# Fitting a nanobody to the helices and strand edge of KhpA

This site on KhpA, an RNA-binding protein from Bacillales, poses a mixed chemical problem. Oily side chains lie among charged ones, beside a strand with polar backbone groups. A binder must cover the oily surface while compensating the polar groups it takes away from water.

All structures and binding effects described here are computed, and none is measured.

Target sequence: MKTLLETIVRSLVDHPECVVIRETEQQQSITYAIALHHEDVGKVIGKNGRMIQAIRTVVQAANESKKRIDVRIEE

Starting nanobody: EVQLVESGGGLVQPGGSLTLSCAASGFTVSDYKNAWYRQAPGKKRELVAGINRAGSTEYMDSVKGRFTISRDNAKNSVYLQMNSLRAEDTAVYYCATIFQVGGFDPYVYIDLFLWGQGTLVTVSS

Predicted starting complex, target first:
């Protein structure tokens, strides 16, 4: 999951070197905290939010853990 | 490009009024929760006012009755009307849009804040 998110987010941004993902696993959930360059936040959102919705759909399809996945995107 | 741009900050005397504007590009403001935050020197950024998709508003206690958040869908903009200003209201004010993606029972949830660059409000004699 972490590598999938890294690949997707780095392909969308102008500053892929700033993309850092931290994974925290808990009993009922897994949290991915994604740091990225402030100028790239809009690229991850996409026009009318369509990119961030597409990212959610891909992550949901790839989730085999049976745990809730929480993704936070930070500047 | 998806962004927020604040304007309308400035120097104002105690008891004065000021209107902040936040222009959004690349998305429709009424599809998301919008908010104004502020940050005074040496303090944490704090929520001032919020407006949800349905148009319901919330305010921090110290600004209730003095500040009004509103939205103009034709201009794709969010506003903060600030009346009866006090020295303690001095801060950089930030517009925010909260992109929350996930259903009622989500297996995947995404939460992202989009911030503007800020506009300075100074309340001084």
């Amino acid at each position: 999951m972490k590598t999938l998110l890294e690949t997707i987010v780095r392909s969308l941004v102008d500053h892929p070197e700033c993309v850092v993902i931290r994974e925290t696993e808990q009993q009922q959930s897994i949290t991915y905290a994604i740091a990225l360059h402030h100028e790239d936040v809009g690229k991850v959102i996409g026009k009318n939010g369509r990119m961030i919705q597409a990212i959610r759909t891909v992550v949901q399809a790839a989730n085999e853990s049976k745990k809730r996945i929480d993704v936070r995107i930070e500047e | 490009e998806v962004q927020l741009v604040e304007s309308g900050g400035g120097l104002v005397q105690p008891g004065g009024s000021l209107t902040l504007s936040c222009a959004a590009s690349g998305f429709t403001v009424s599809d998301y929760k919008n908010a104004w935050y502020r940050q005074a020197p040496g303090k944490k950024r704090e929520l001032v006012a919020g407006i949800n998709r349905a148009g319901s508003t919330e305010y921090m206690d110290s600004v209730k009755g003095r500040f009004t958040i509103s939205r103009d869908n034709a201009k794709n903009s969010v506003y903060l009307q600030m009346n009866s200003l006090r020295a303690e209201d001095t801060a950089v004010y930030y517009c925010a849009t909260i992109f929350q993606v996930g259903g009622f029972d989500p297996y995947v949830y995404i939460d992202l804040f989009l911030w503007g660059q800020g506009t300075l409000v100074t309340v001084s004699s």

Numbering runs sequentially along each chain, without an antibody scheme. Each step makes one swap in the parent sequence, meaning the best design so far. Every swap lies in the binder's third complementarity-determining loop, CDR3.

## 1. Ile110Arg

The binder's Ile110 rests against target Ile52, Arg56 and Val71, between helix and strand. Is Ile110Arg a predicted gain or loss for binding?

Prediction: Seemingly a large loss, so the parent sequence stays. No reliable bound structure emerges. Arginine probably brings an unwelcome charge into an oily space, right beside the positive Arg56.

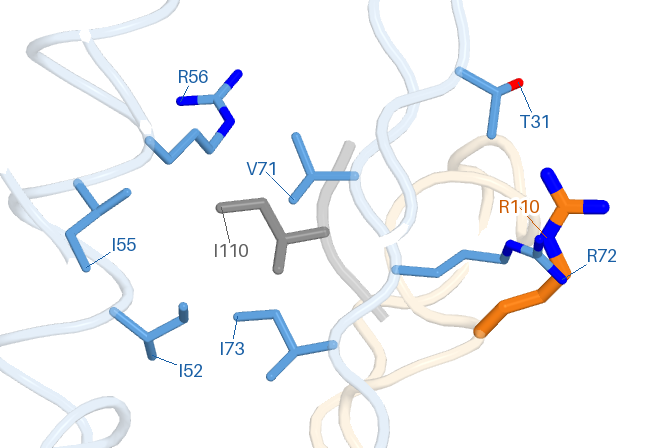
Ile110Arg laid onto the parent's pose near target Ile52, Ile55, Arg56 and Val71, with the old side chain gray, the new one orange and target residues blue. Throughout, dashed lines are the polar contacts of just the one model drawn; only those that persist from model to model count as bonds in the text.

## 2. Val108Tyr

The binder's Val108 nestles among target Arg56, Val59, Gln60 and Ile69, with a backbone hydrogen bond to Arg56. Is the Val108Tyr variant expected to bind more tightly than the parent sequence?

Prediction: No, modelled binding is far weaker, and valine stays. The variant cannot be placed with confidence, which suggests that the ring is too bulky for this recess.

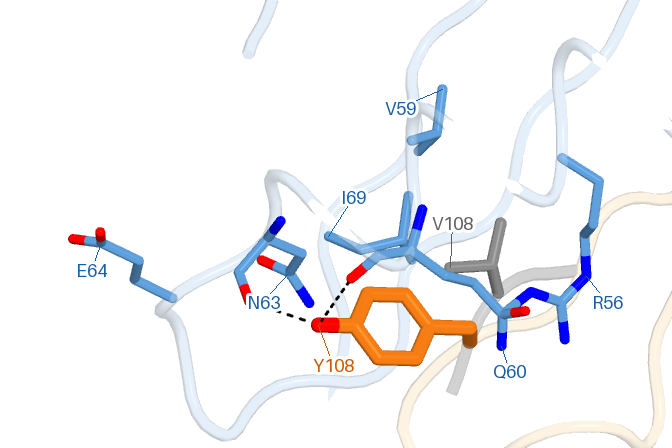
Val108Tyr with target Arg56, Val59, Gln60 and Ile69.

## 3. Pro106Asp

The binder's Pro106 only grazes target Arg68. Where does Pro106Asp stand relative to the parent sequence in predicted binding?

Prediction: Ahead, and the swap is carried forward. Asp106 forms a salt bridge with target Arg56. Elsewhere, the binder's framework residue Trp115 meets target Glu75, while Val108 loses its backbone hydrogen bond to Arg56. Trading a marginal contact for a charge pair plausibly explains the gain.

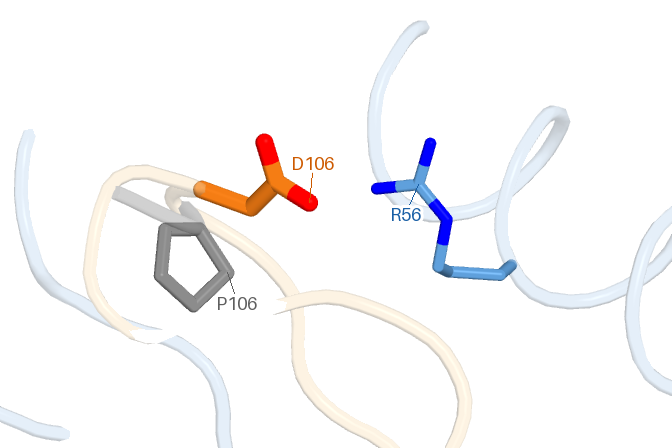
Pro106Asp beside target Arg56.

## 4. Gly102Leu

The binder's Gly102 makes only faint contact with target Arg56. How would you rate Gly102Leu as a change to modelled binding?

Prediction: Very harmful, most likely, so glycine remains. No dependable pose is found. The loop may need a backbone shape that glycine adopts easily, or it may lack room for a side chain here.

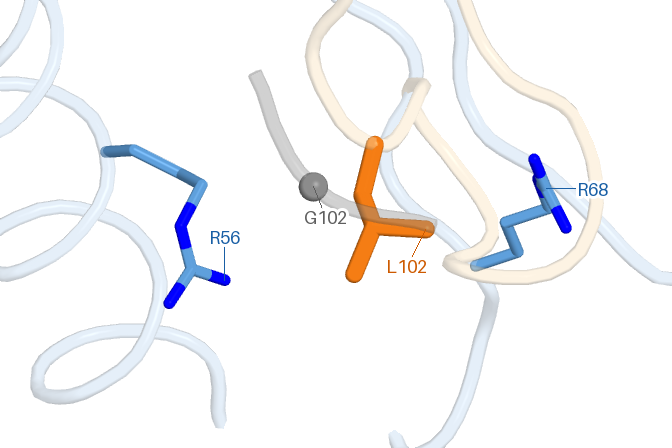
Gly102Leu overlaid on the parent's pose, with target Arg56 and Arg68.

## 5. Leu112Val

The binder's Leu112 lies against target Val41, Ile45 and Ile73. If we make Leu112Val, do we lose predicted affinity?

Prediction: No, computed affinity rises, and Val112 joins the parent sequence. It keeps Ile45 and Ile73 and exchanges Val41 for Ile52. Binder Val108 also gains a backbone hydrogen bond to target Gln60, and binder Tyr109 now touches target Arg68. The shorter side chain, still oily and well suited to strands, may let the loop settle better.

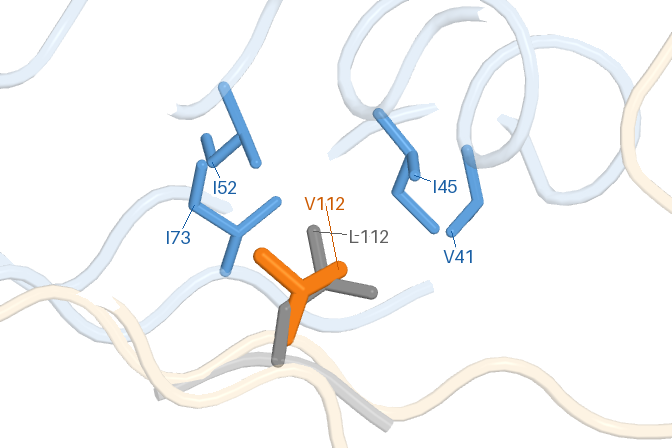
Leu112Val among target Val41, Ile45, Ile52 and Ile73.

## 6. Tyr109Ile

The binder's Tyr109 leans on target Arg68 and pairs its backbone with those of Ile69 and Val71. Would you expect Tyr109Ile to help the binder engage the target?

Prediction: No, it should hinder engagement severely, and tyrosine stays. No convincing complex results. Isoleucine can make the same backbone bonds, so the likely cause lies in the side chain: a flat ring may suit Arg68 better than a branched group does.

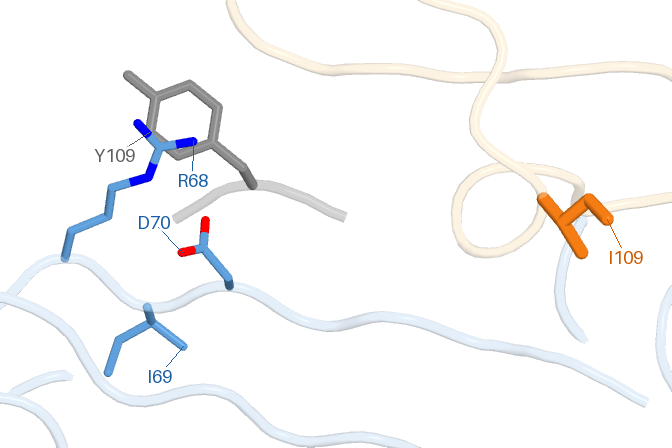
Tyr109Ile placed on the parent's pose, with target Arg68, Ile69 and Asp70.

## 7. Tyr107Thr

The binder's Tyr107 shares a backbone hydrogen bond with target Ile69. In your view, is Tyr107Thr a gain or a loss for computed binding?

Prediction: Seemingly a heavy loss, and the swap is dropped. The binder's placement becomes uncertain. The contacts do not explain this, since threonine offers the same backbone groups.

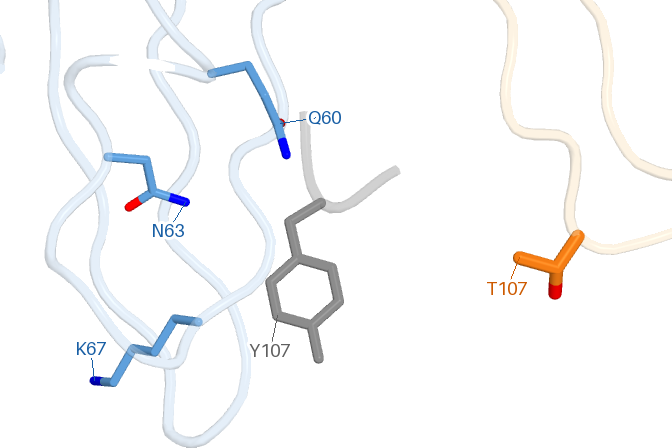
Tyr107Thr laid onto the parent's pose, with target Gln60, Asn63 and Lys67.

## 8. Phe99Glu

The binder's Phe99 sits against Ile45 on a target helix. Is the Phe99Glu variant predicted to bind more tightly than the parent sequence?

Prediction: No, binding is computed to be much weaker, so phenylalanine stays. There is no trustworthy pose to inspect. A carboxylate, which prefers water, is presumably a poor substitute for a broad ring against isoleucine.

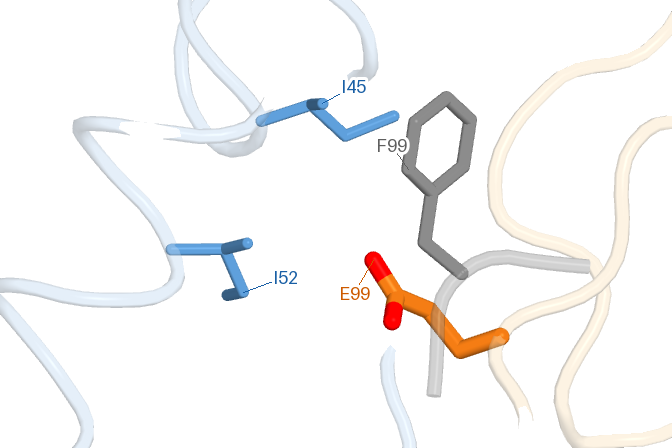
Phe99Glu overlaid on the parent's pose, with target Ile45 and Ile52.

## 9. Tyr109Thr

The binder's Tyr109 still touches target Arg68 and bonds to the backbone of Ile69 and Val71. Where does Tyr109Thr stand against the parent sequence in modelled binding?

Prediction: Far behind, and it is set aside. No reliable pose appears. Threonine and isoleucine both favor strands, yet neither replaces tyrosine, which points to a role for the ring beyond strand pairing.

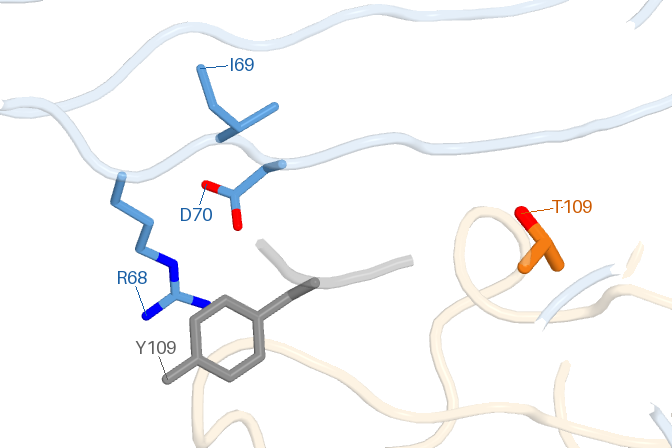
Tyr109Thr placed on the parent's pose, with target Arg68, Ile69 and Asp70.

## 10. Tyr107Gly

This swap removes the side chain of binder Tyr107, whose backbone bonds to target Ile69. How would you rate Tyr107Gly for predicted binding?

Prediction: Strongly harmful, most likely, so the parent sequence is unchanged. The complex cannot be modelled confidently. Glycine might loosen the loop in this particular sequence, but the contacts give no clear reason.

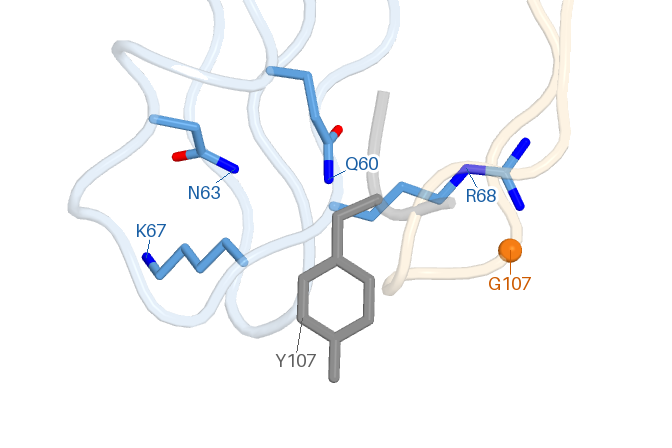
Tyr107Gly laid onto the parent's pose, with target Gln60, Asn63, Lys67 and Arg68.

## 11. Asp106Tyr

The binder's Asp106 lies against target Arg56 and forms a salt bridge with it. If we make Asp106Tyr, do we lose modelled affinity?

Prediction: Yes, predicted affinity falls, and aspartate is kept. Tyrosine still touches Arg56 but cannot form the salt bridge. Together with step 3, this suggests that the negative charge is worth more than contact alone.

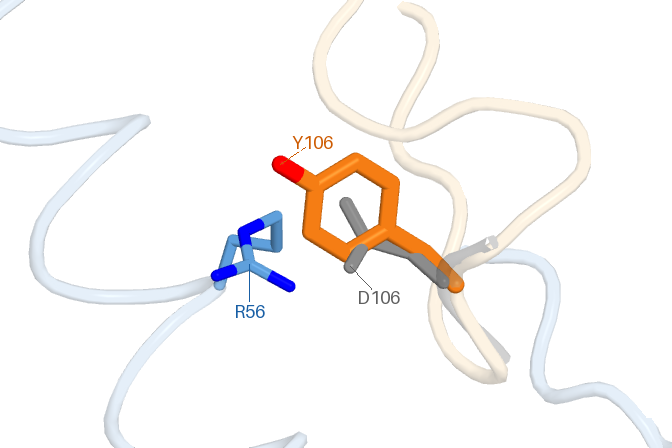
Asp106Tyr beside target Arg56.

## 12. Val108Ile

The binder's Val108 contacts target Arg56, Val59, Gln60 and Ile69, with a backbone hydrogen bond to Gln60. Would you expect Val108Ile to help engagement?

Prediction: No, engagement seems about the same, so valine stays. Isoleucine keeps those neighbors and reaches target Asn63, while its backbone bond goes to Arg56 instead. The recess apparently accepts an extra carbon without rewarding it.

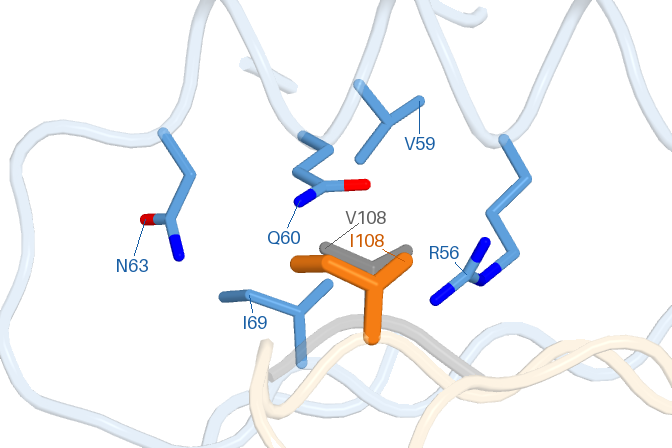
Val108Ile among target Arg56, Val59, Gln60, Asn63 and Ile69.

## 13. Val101Met

The binder's Val101 rests on a target helix at Ile52, Gln53 and Arg56. Is Val101Met a predicted gain or loss for binding?

Prediction: Seemingly a wash, and the swap is not kept. Methionine touches only Ile52, and binder Val108 loses its backbone bond to target Gln60. Either the lost contacts contribute little or the longer side chain makes up for them.

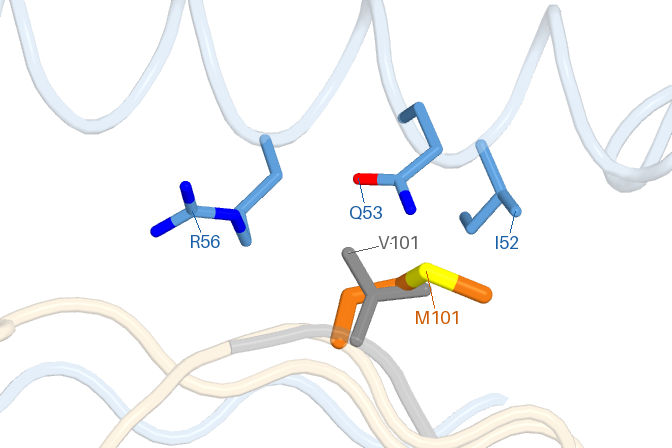
Val101Met with target Ile52, Gln53 and Arg56.

## 14. Asp111Glu

The binder's Asp111 pairs backbone to backbone with target Val71 and Ile73. Is the Asp111Glu variant expected to bind more tightly than the parent sequence?

Prediction: Yes, modelled binding is tighter, and Glu111 is carried forward. Its backbone bonds are unchanged, while binder Val108 loses its hydrogen bond to target Gln60 and binder Tyr109 leaves target Arg68. These contacts do not explain the gain. One possibility is that glutamate adopts a strand shape more readily than aspartate.

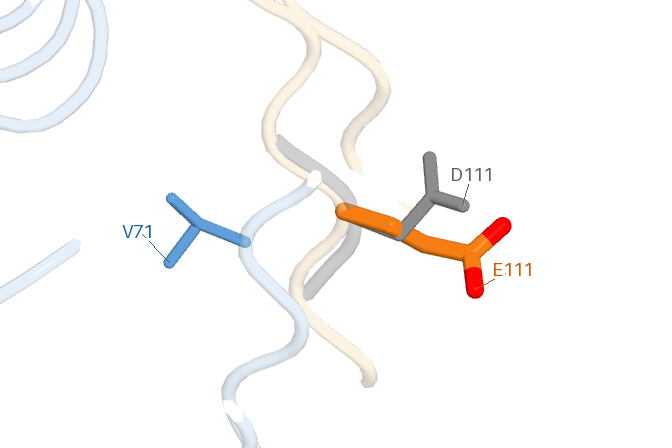
Asp111Glu beside target Val71.

## 15. Val108Ile with Glu111 present

The binder's Val108 still sits among target Arg56, Val59, Gln60 and Ile69, now without its hydrogen bond. Where does Val108Ile stand relative to this parent sequence in computed binding?

Prediction: About level, so valine remains. Isoleucine adds contact with target Asn63 and a backbone bond to Arg56. As in step 12, valine probably fills the space well enough already.

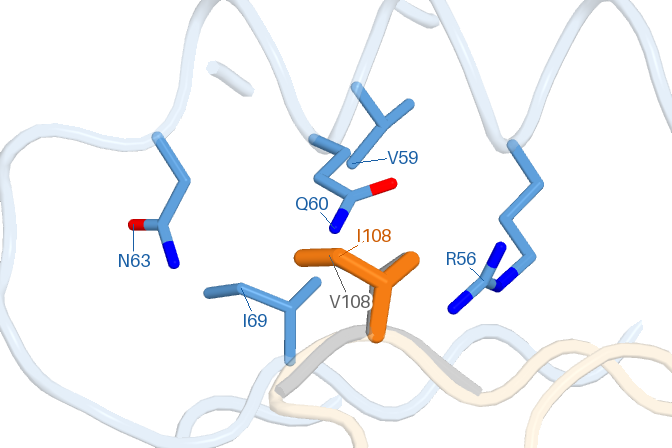
Val108Ile with target Arg56, Val59, Gln60, Asn63 and Ile69.

## 16. Tyr107Phe

This swap takes the hydroxyl off binder Tyr107, which meets target Ile69 through its backbone. How would you rate Tyr107Phe for modelled binding?

Prediction: Neutral, most likely, and tyrosine is retained. The backbone bond to Ile69 persists, so the hydroxyl appears dispensable in this parent sequence.

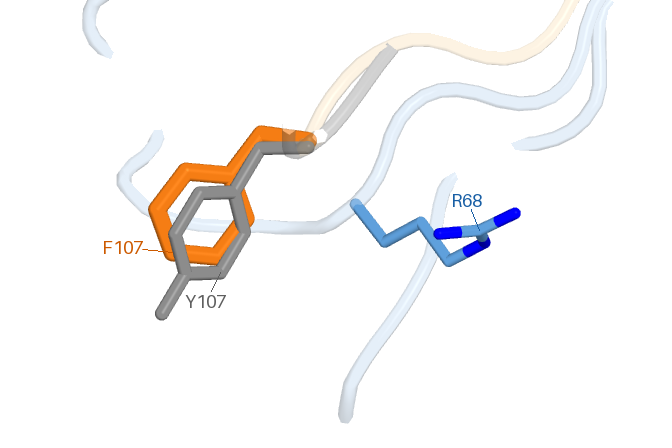
Tyr107Phe near target Arg68.

## 17. Tyr107Gly with Glu111 present

The binder's Tyr107 holds the same backbone bond to target Ile69. If we make Tyr107Gly in the current parent sequence, do we lose predicted affinity?

Prediction: No, computed affinity is roughly kept, though the swap is not adopted. Glycine preserves the bond. The parent sequences here and in step 10 differ only by Asp111Glu, so Glu111 may steady the strand enough to tolerate glycine. A swap's effect can depend on the sequence around it.

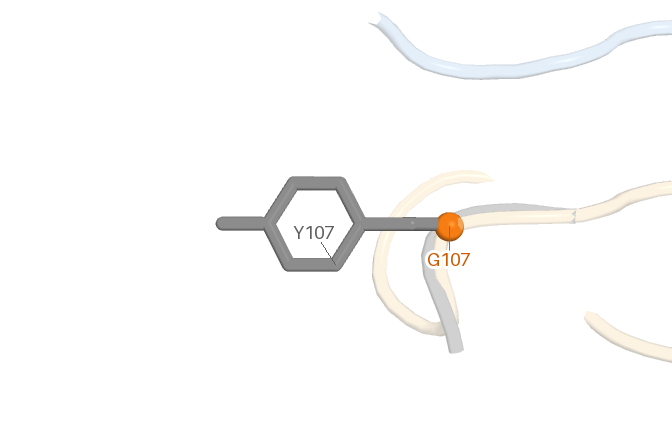
Tyr107Gly, with no target residue close enough to be drawn.

## 18. Phe99Leu

The binder's Phe99 still rests on target Ile45. Would you expect Phe99Leu to help the binder engage the target?

Prediction: No, it should hinder engagement greatly, and phenylalanine stays. The pose shifts, leaving Leu99 against target Arg72, and the binder's Val2 and Leu114 both lose Ile45. Oiliness alone seems insufficient, and the ring's size and shape may hold this cluster together.

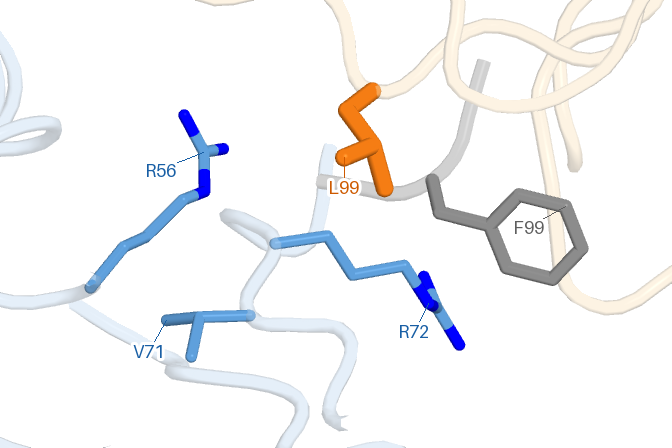
Phe99Leu with the old binder laid onto the new pose, near target Arg56, Val71 and Arg72.

## What this target wants from a binder

The best design combines Pro106Asp, Asp111Glu and Leu112Val. It is predicted to bind far better than the start, with a confidently modelled interface.

Final sequence: EVQLVESGGGLVQPGGSLTLSCAASGFTVSDYKNAWYRQAPGKKRELVAGINRAGSTEYMDSVKGRFTISRDNAKNSVYLQMNSLRAEDTAVYYCATIFQVGGFDDYVYIEVFLWGQGTLVTVSS

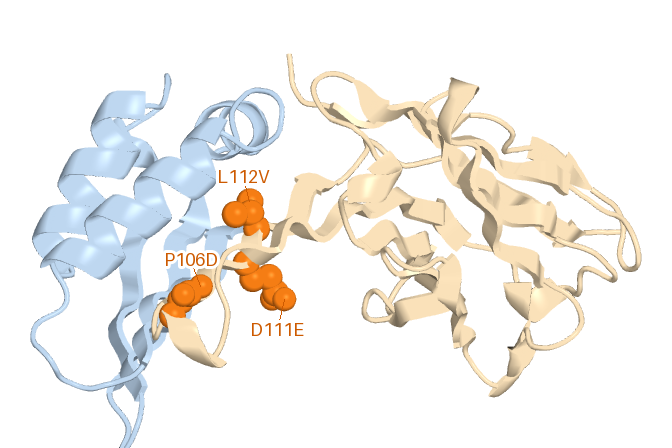
The whole final complex, with the target pale blue, the binder pale orange and side chains that differ from the start as orange spheres.

The predictions favor a CDR3 that runs alongside the target's strand, with binder positions 107, 109, 111 and 113 bonding to the backbone of target Ile69, Val71 and Ile73. Between these, oily side chains meet the target's helices and strand: valine or isoleucine at 108, isoleucine at 110, and valine in preference to leucine at 112. The binder's Phe99, with Val2 and Leu114, covers target Ile45.

Around this core, the predictions favor aspartate at 106 beside target Arg56, although the final model shows contact there without the earlier salt bridge. They also favor glutamate at 111, tyrosine at 109 and glycine at 102. Position 101 accepts valine or methionine, and 107 tolerates phenylalanine or glycine when Glu111 is present.

They argue against arginine at 110, tyrosine at 106 or 108, leucine at 102, and giving up the rings at 99 and 109, or the ring at 107 while position 111 is aspartate.